Side-chain replacements in a minibinder against macrocin-O-methyltransferase TylF

The target is macrocin-O-methyltransferase TylF from Thermomonosporaceae.

Target sequence: MAKTTRDRLTYLRRRALARWLYRRPLSQLSPERLYLWSQALIETADVPGAVVEIGCASGGTSAHCDQLLRNIGVRKRYVAIDTFNGFVPEQFDHDAERGTPEAVRHGFAASSHGLVRQILRQLGAPDVELIRADIVTMAPEALPPEISAVLVDVDLSQPVHAALRKVWPLMAPGGMVLVDDCDPHTKFRARDGFQRFCADFALPEEYAYGMGVLRRDPAQVSGTHAFA

Starting binder sequence: SDDISFEELEKQFKEALAKDPDALRELILDNVDNIEMSLQVVEKMLEDGYDGNLEAHQIAQGIRMFIAMEKRAADDSD

In silico complex, binder last:
């Protein structure tokens, strides 16, 4: 019996859906955290400004989420910032004195800018911008001047705090920030950096799936002075 | 068909996920004509903390990508 045009369309839709349901991202974020970051990008699709990932490891999350933005028709800069040389020794020492195990000091030492660029090309994300920098010492002017969404994934308390202090003034209204490793009983002290930032700026501590969450209030009609 | 209720689909999705996340994937595939309701059901399950390990998050993202790709293809008819 000949199949109807509708039956053929249903079959093709089923095949396309299957490819997405069985796909496994190469991201080093856990599935629920990759979901949350992906959801943030979708929810901020209409917010102006670049997407910034601070701490990108092998680039798997960057490639996945850059493709997500392209697939939903969103044209934004995707900027990934990393030392590409593991943890900065002084920043690790700070957290090691506060309980972070020495065993994790070299966990990202094999990263390199050239390797991550090649991985991004191979994963179909050649337009992801890579910036080699320590976010603690990076000049704020090297960041995109307007930012719609940020993932902070640098594990250590000092670079988390520095990242937040540098990106927050650049967030467009309606933008979102997620901070990885904010579980209260983790070996990394990213939560300390997030809590310090929230205290400094009188912001509520909000968490989802072990990530710190910040939301910039939506745009308002302005007619007043813009002082801190 | 198109007359399955949200509540009945939710019951089926919870039973499938508890058994095997791949059983949920197949059930979603079998209901591709109701894909937006299937996403709403999975999102409610995640909100309620019924995540079946970590797989329900990946499943929800897969459905979102499929819907986004279909919308993109329709809009590309310029």

All structures and binding effects described here are predicted by computation; none was measured.

1. The first candidate carries R64→Y in binder helix 4, and predicted binding is stronger. The starting design has no reliable binding pose, whereas Y64 rests against target Q39 and I42. An aromatic ring probably covers this partly nonpolar surface better than a flexible, charged chain. This becomes the best design so far.

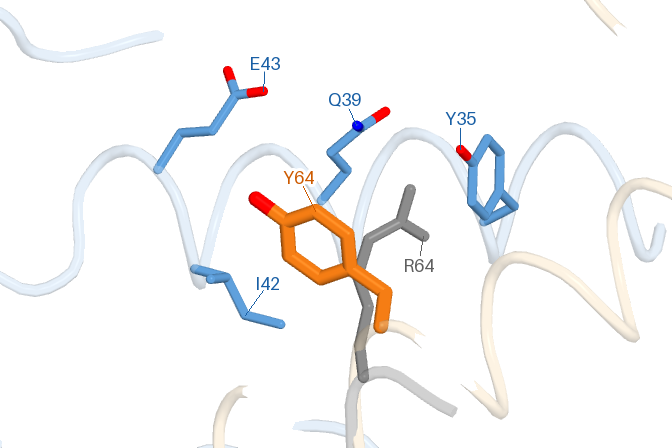
R64→Y near target Y35, Q39, I42 and E43, with the old side chain gray, the new one orange and target residues blue. Dashes in these pictures mark polar contacts in a single prediction; the text counts only contacts that most of the models share.

2. L29→D, in binder helix 2, weakens predicted binding and is discarded. L29 lies against target R14, L17, A18 and L21, while the aspartate candidate has no dependable pose. Burying a carboxylate in this largely hydrophobic patch is probably costly, even with an arginine nearby.

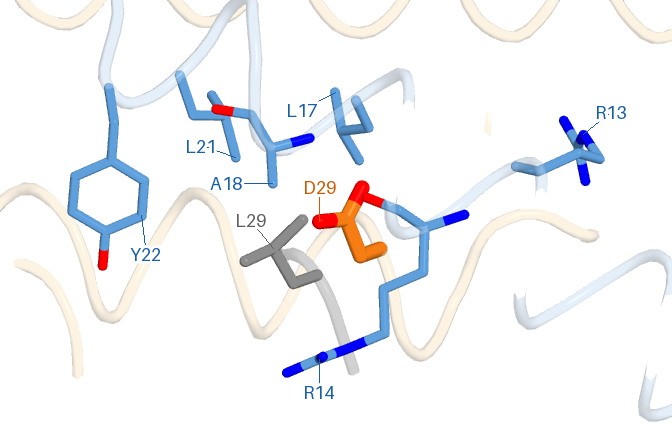
L29→D, overlaid on the earlier pose, near target R14, L17, A18 and L21.

3. With V32→A and D33→N in a binder loop and M65→I in helix 4, predicted binding is much stronger. Position 32 trades packing against target R13, R14 and L17 for a backbone hydrogen bond to R13. Position 33 gives up a hydrogen bond to target T10 and a salt bridge to R13, which it now only grazes. I65 keeps the methionine's contacts with target W20 and L68 but loses I42. Binder Q61 and E70 newly meet target L34 and R13, respectively. All three replacements are kept, though none can be credited individually.

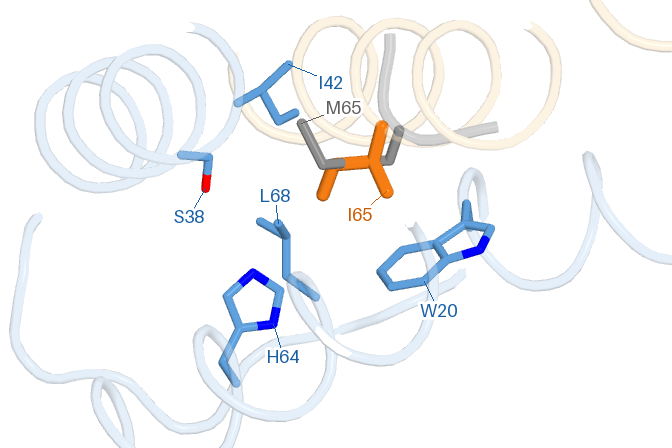
M65→I among target W20, S38, I42, H64 and L68.

4. M69→K in helix 4 gives much weaker predicted binding and is dropped. M69 nestles against target W20, N71 and I72, and with lysine no convincing pose emerges. The side chains are similar in length, so the likely problem is a charged tip beside nonpolar residues.

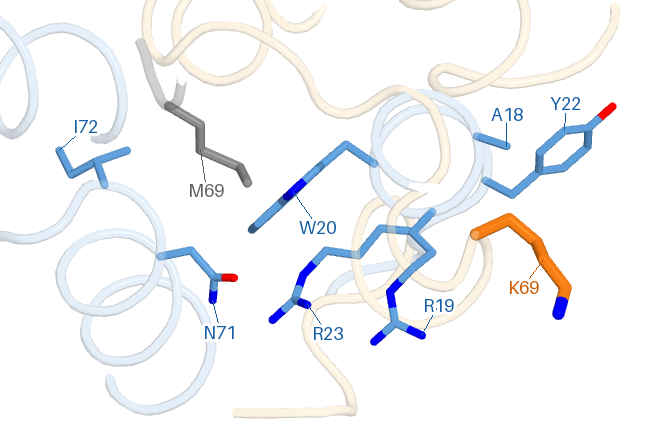
M69→K, overlaid on the earlier pose, near target W20, N71 and I72.

5. For I65→L, predicted binding is far weaker, so isoleucine stays. I65 contacts target W20 and L68, but the leucine candidate cannot be placed reliably. Both residues are hydrophobic and equal in size, suggesting that this site is sensitive to side-chain shape.

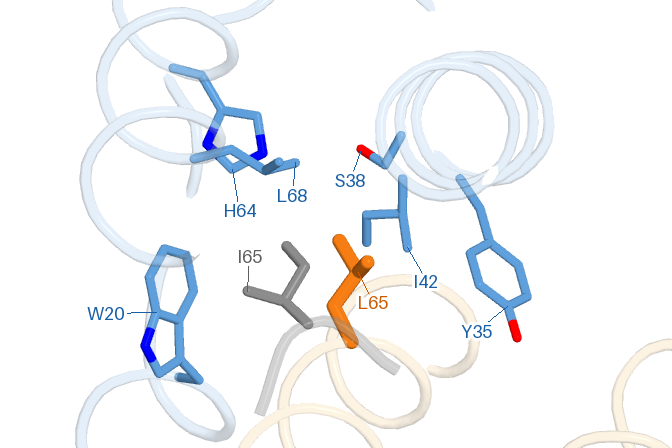
I65→L, overlaid on the earlier pose, near target W20, I42 and L68.

6. Combining D22→F in helix 2 with E55→D and A60→M in helix 4 greatly weakens predicted binding, and none is kept. Binder D22 and E55 form salt bridges with target R24, and A60 sits against target Y35. The candidate has no trustworthy pose. Removing one acid, shortening the other or crowding Y35 could each contribute.

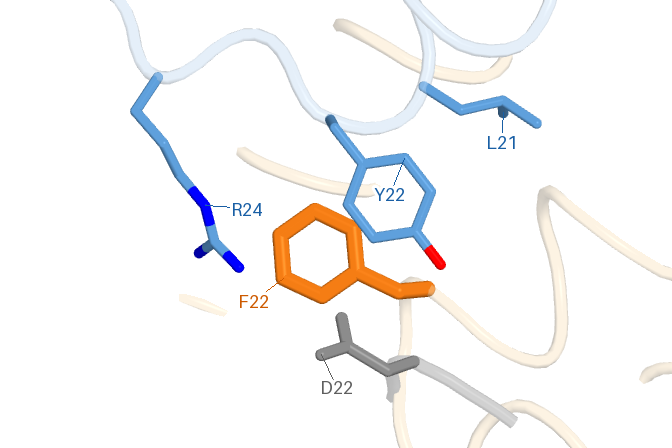
D22→F, overlaid on the earlier pose, near target L21, Y22 and R24.

7. Predicted binding is much weaker with F66→L in helix 4, which is rejected. The phenylalanine spans target R13, A16 and L17, while leucine touches only L17. The broad ring appears necessary to cover this stretch of target helix.

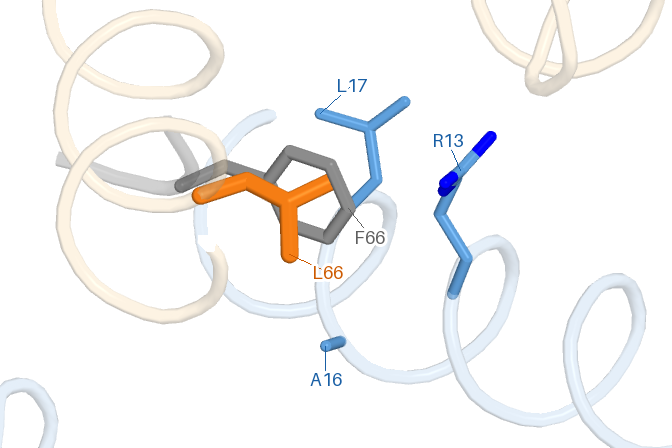
F66→L beside target R13, A16 and L17.

8. The I65→K candidate has far weaker predicted binding and is set aside. In place of isoleucine's packing against target W20 and L68, there is no settled pose. Lysine probably matches neither the shape nor the nonpolar character of this site.

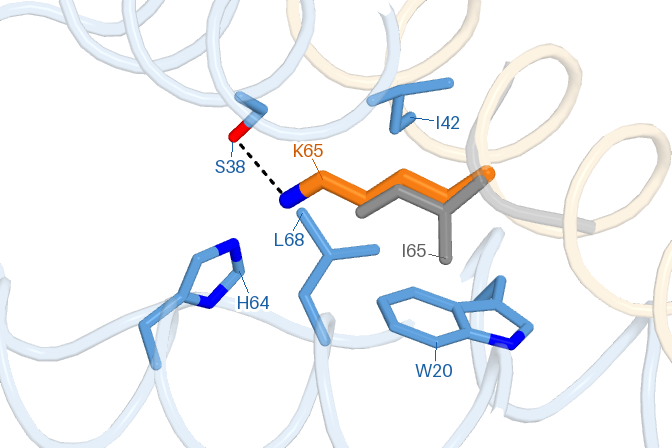
I65→K near target W20, I42 and L68.

9. R25→W in helix 2, together with A60→Y and Q61→M in helix 4, makes predicted binding much weaker, and the set is discarded. Binder R25 lies along target L21 and Y22 and hydrogen-bonds to the L21 backbone, despite the like charge of target R24 nearby. Binder A60 touches target Y35, while Q61 contacts target L34, Y35 and S38 and hydrogen-bonds to S38 and H64. No reliable pose remains. Added bulk or lost hydrogen bonds may be responsible, but this candidate cannot separate them.

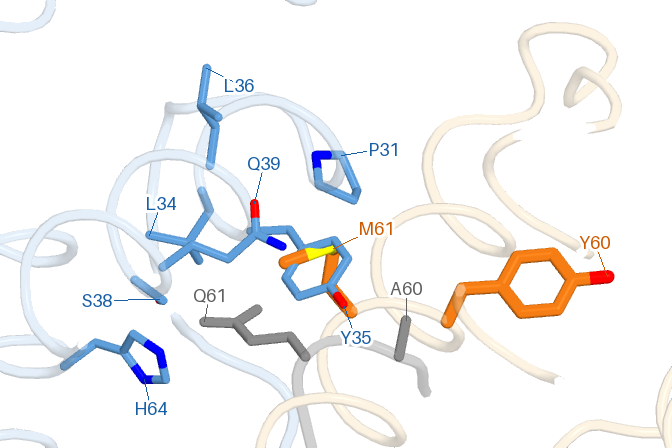
Q61→M and A60→Y, overlaid on the earlier pose, near target L34, Y35, S38 and H64.

10. A56→L in helix 4 strengthens predicted binding and joins the best design so far. Neither alanine nor leucine makes a lasting contact with the target here, so direct contacts do not explain the gain. Elsewhere, binder E26 gains a salt bridge to target R14, and binder E43 comes against target Y35. The leucine may act indirectly, by adjusting how the binder's helices sit.

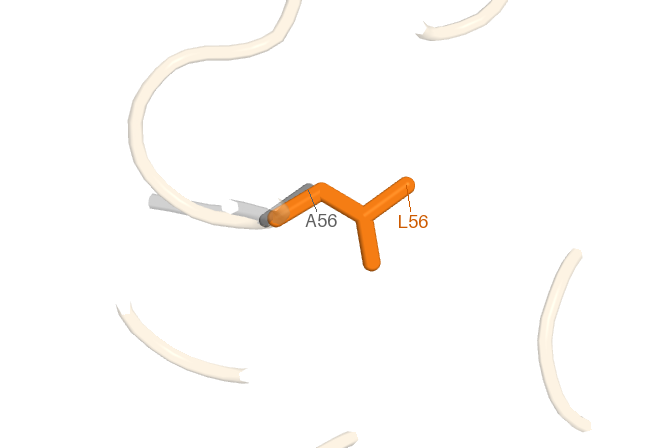
A56→L, with no target residue close enough to be drawn.

11. With the reversal Y64→R, predicted binding is much weaker, and tyrosine is retained. Y64 now covers target Y35, Q39 and I42; arginine keeps Y35 and Q39 and forms a salt bridge with target E43, but loses I42. Binder Q58 and R72 gain contacts with target P31 and V74. However, binder D22 and E43 leave target Y22 and Y35, and Q58 loses its hydrogen bond to the target W20 backbone. Aromatic packing that reaches I42 seems to be worth more than the salt bridge.

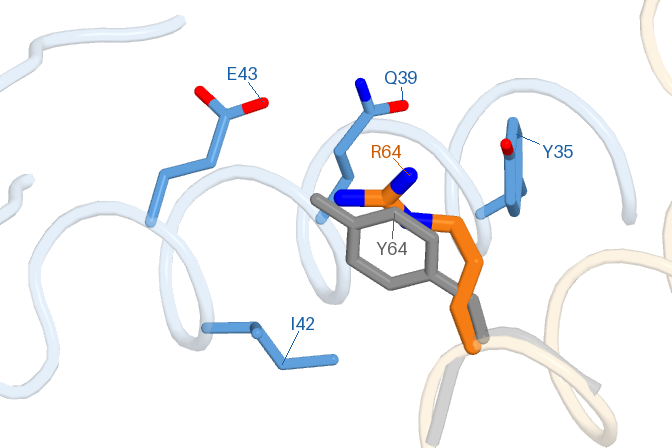
Y64→R beside target Y35, Q39, I42 and E43.

12. The candidate with R25→N, L39→V and I63→V, in helices 2, 3 and 4 respectively, has far weaker predicted binding and is not kept. Its pose is uncertain. The shorter asparagine may miss the contacts R25 makes with target L21 and Y22. Binder L39 and I63 only brush target Y35 and L21, so shrinking them might instead disturb the binder's own packing. The cause remains unresolved.

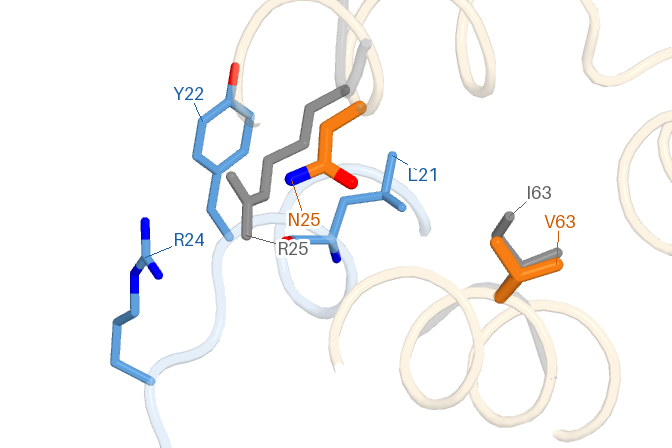
R25→N and I63→V, overlaid on the earlier pose, near target L21, Y22 and R24.

13. D22→Q, A32→Q and Q58→L together leave predicted binding about the same and are not adopted. Position 22 still rests on target Y22. Q32 keeps the backbone hydrogen bond to target R13, adds hydrogen bonds to the backbone of T10 and R14, and leans on R14. In helix 4, L58 contacts target P31 but cannot form the glutamine's hydrogen bonds to the backbone of W20, L21 and R23. Gains and losses may cancel.

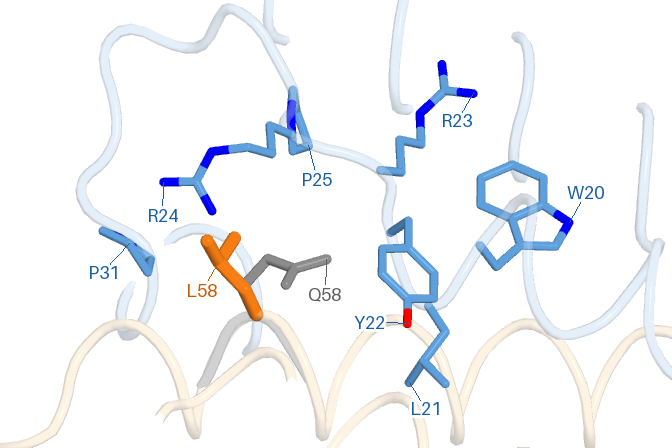
Q58→L near target W20, L21, R23 and P31.

14. With Q61→M alone, predicted binding is essentially unchanged, and glutamine stays. Methionine loses the hydrogen bonds to target S38 and H64 but packs against L34, Y35, S38 and H64. Filling this space apparently serves as well as hydrogen bonding. The loss in candidate 9 therefore more likely involves R25→W or A60→Y, although that candidate also lacked A56→L.

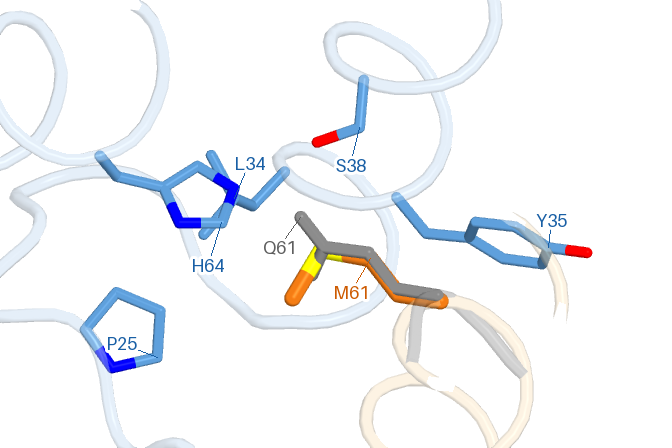
Q61→M among target L34, Y35, S38 and H64.

15. Q61→V makes predicted binding much weaker and is rejected. Valine touches only target Y35, losing L34, S38 and H64. Binder R72 gains a contact with target V74, but binder E43 leaves Y35, and Q58 loses its hydrogen bonds to the backbone of target W20 and L21. Since glutamine and methionine both suit this position, the short, branched valine probably lacks the necessary reach.

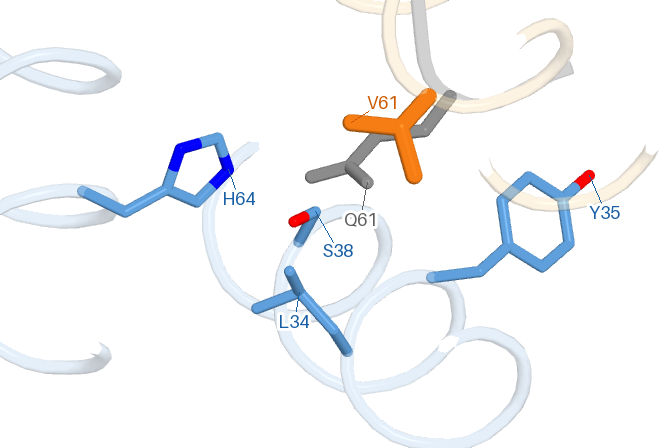
Q61→V near target L34, Y35, S38 and H64.

The best design overall is candidate 10, carrying V32→A, D33→N, A56→L, R64→Y and M65→I. It has a confidently modelled interface and much stronger predicted binding than the starting design.

Final binder sequence: SDDISFEELEKQFKEALAKDPDALRELILDNANNIEMSLQVVEKMLEDGYDGNLELHQIAQGIYIFIAMEKRAADDSD

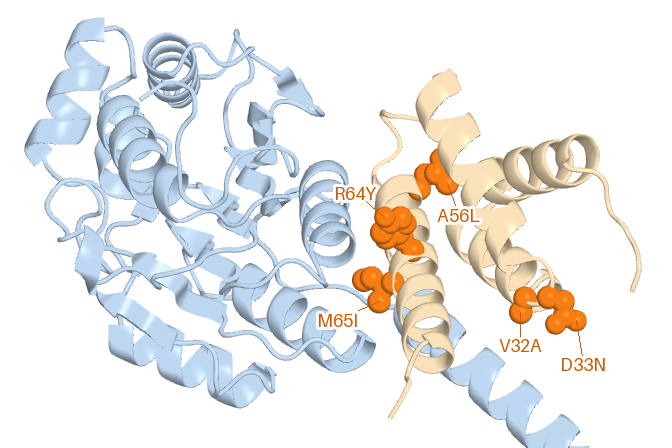
The final complex, with the target pale blue, the binder pale orange and side chains that differ from the start as orange spheres.

For this target, the predictions favor closely fitted, mostly nonpolar side chains on binder helices 4 and 2. These are tyrosine at 64 over target Y35, Q39 and I42; isoleucine at 65 and methionine at 69 against target W20; phenylalanine at 66 across target R13, A16 and L17; and leucine at 29 against target L17, A18 and L21. Position 61 needs a long, unbranched side chain, glutamine or methionine, reaching target S38 and H64. Leucine at 56 helps without steady target contact.

Around this core, binder E26 and D30 pair with target R14, E70 with R13, E55 with R24, and R72 with D46, while binder R25 and Q58 hydrogen-bond to the target backbone. None of these polar residues is tested alone, so their individual value is uncertain. The predictions disfavor the charged replacements tried at 29, 64, 65 and 69, smaller side chains at 61 and 66, and even the seemingly conservative leucine at 65.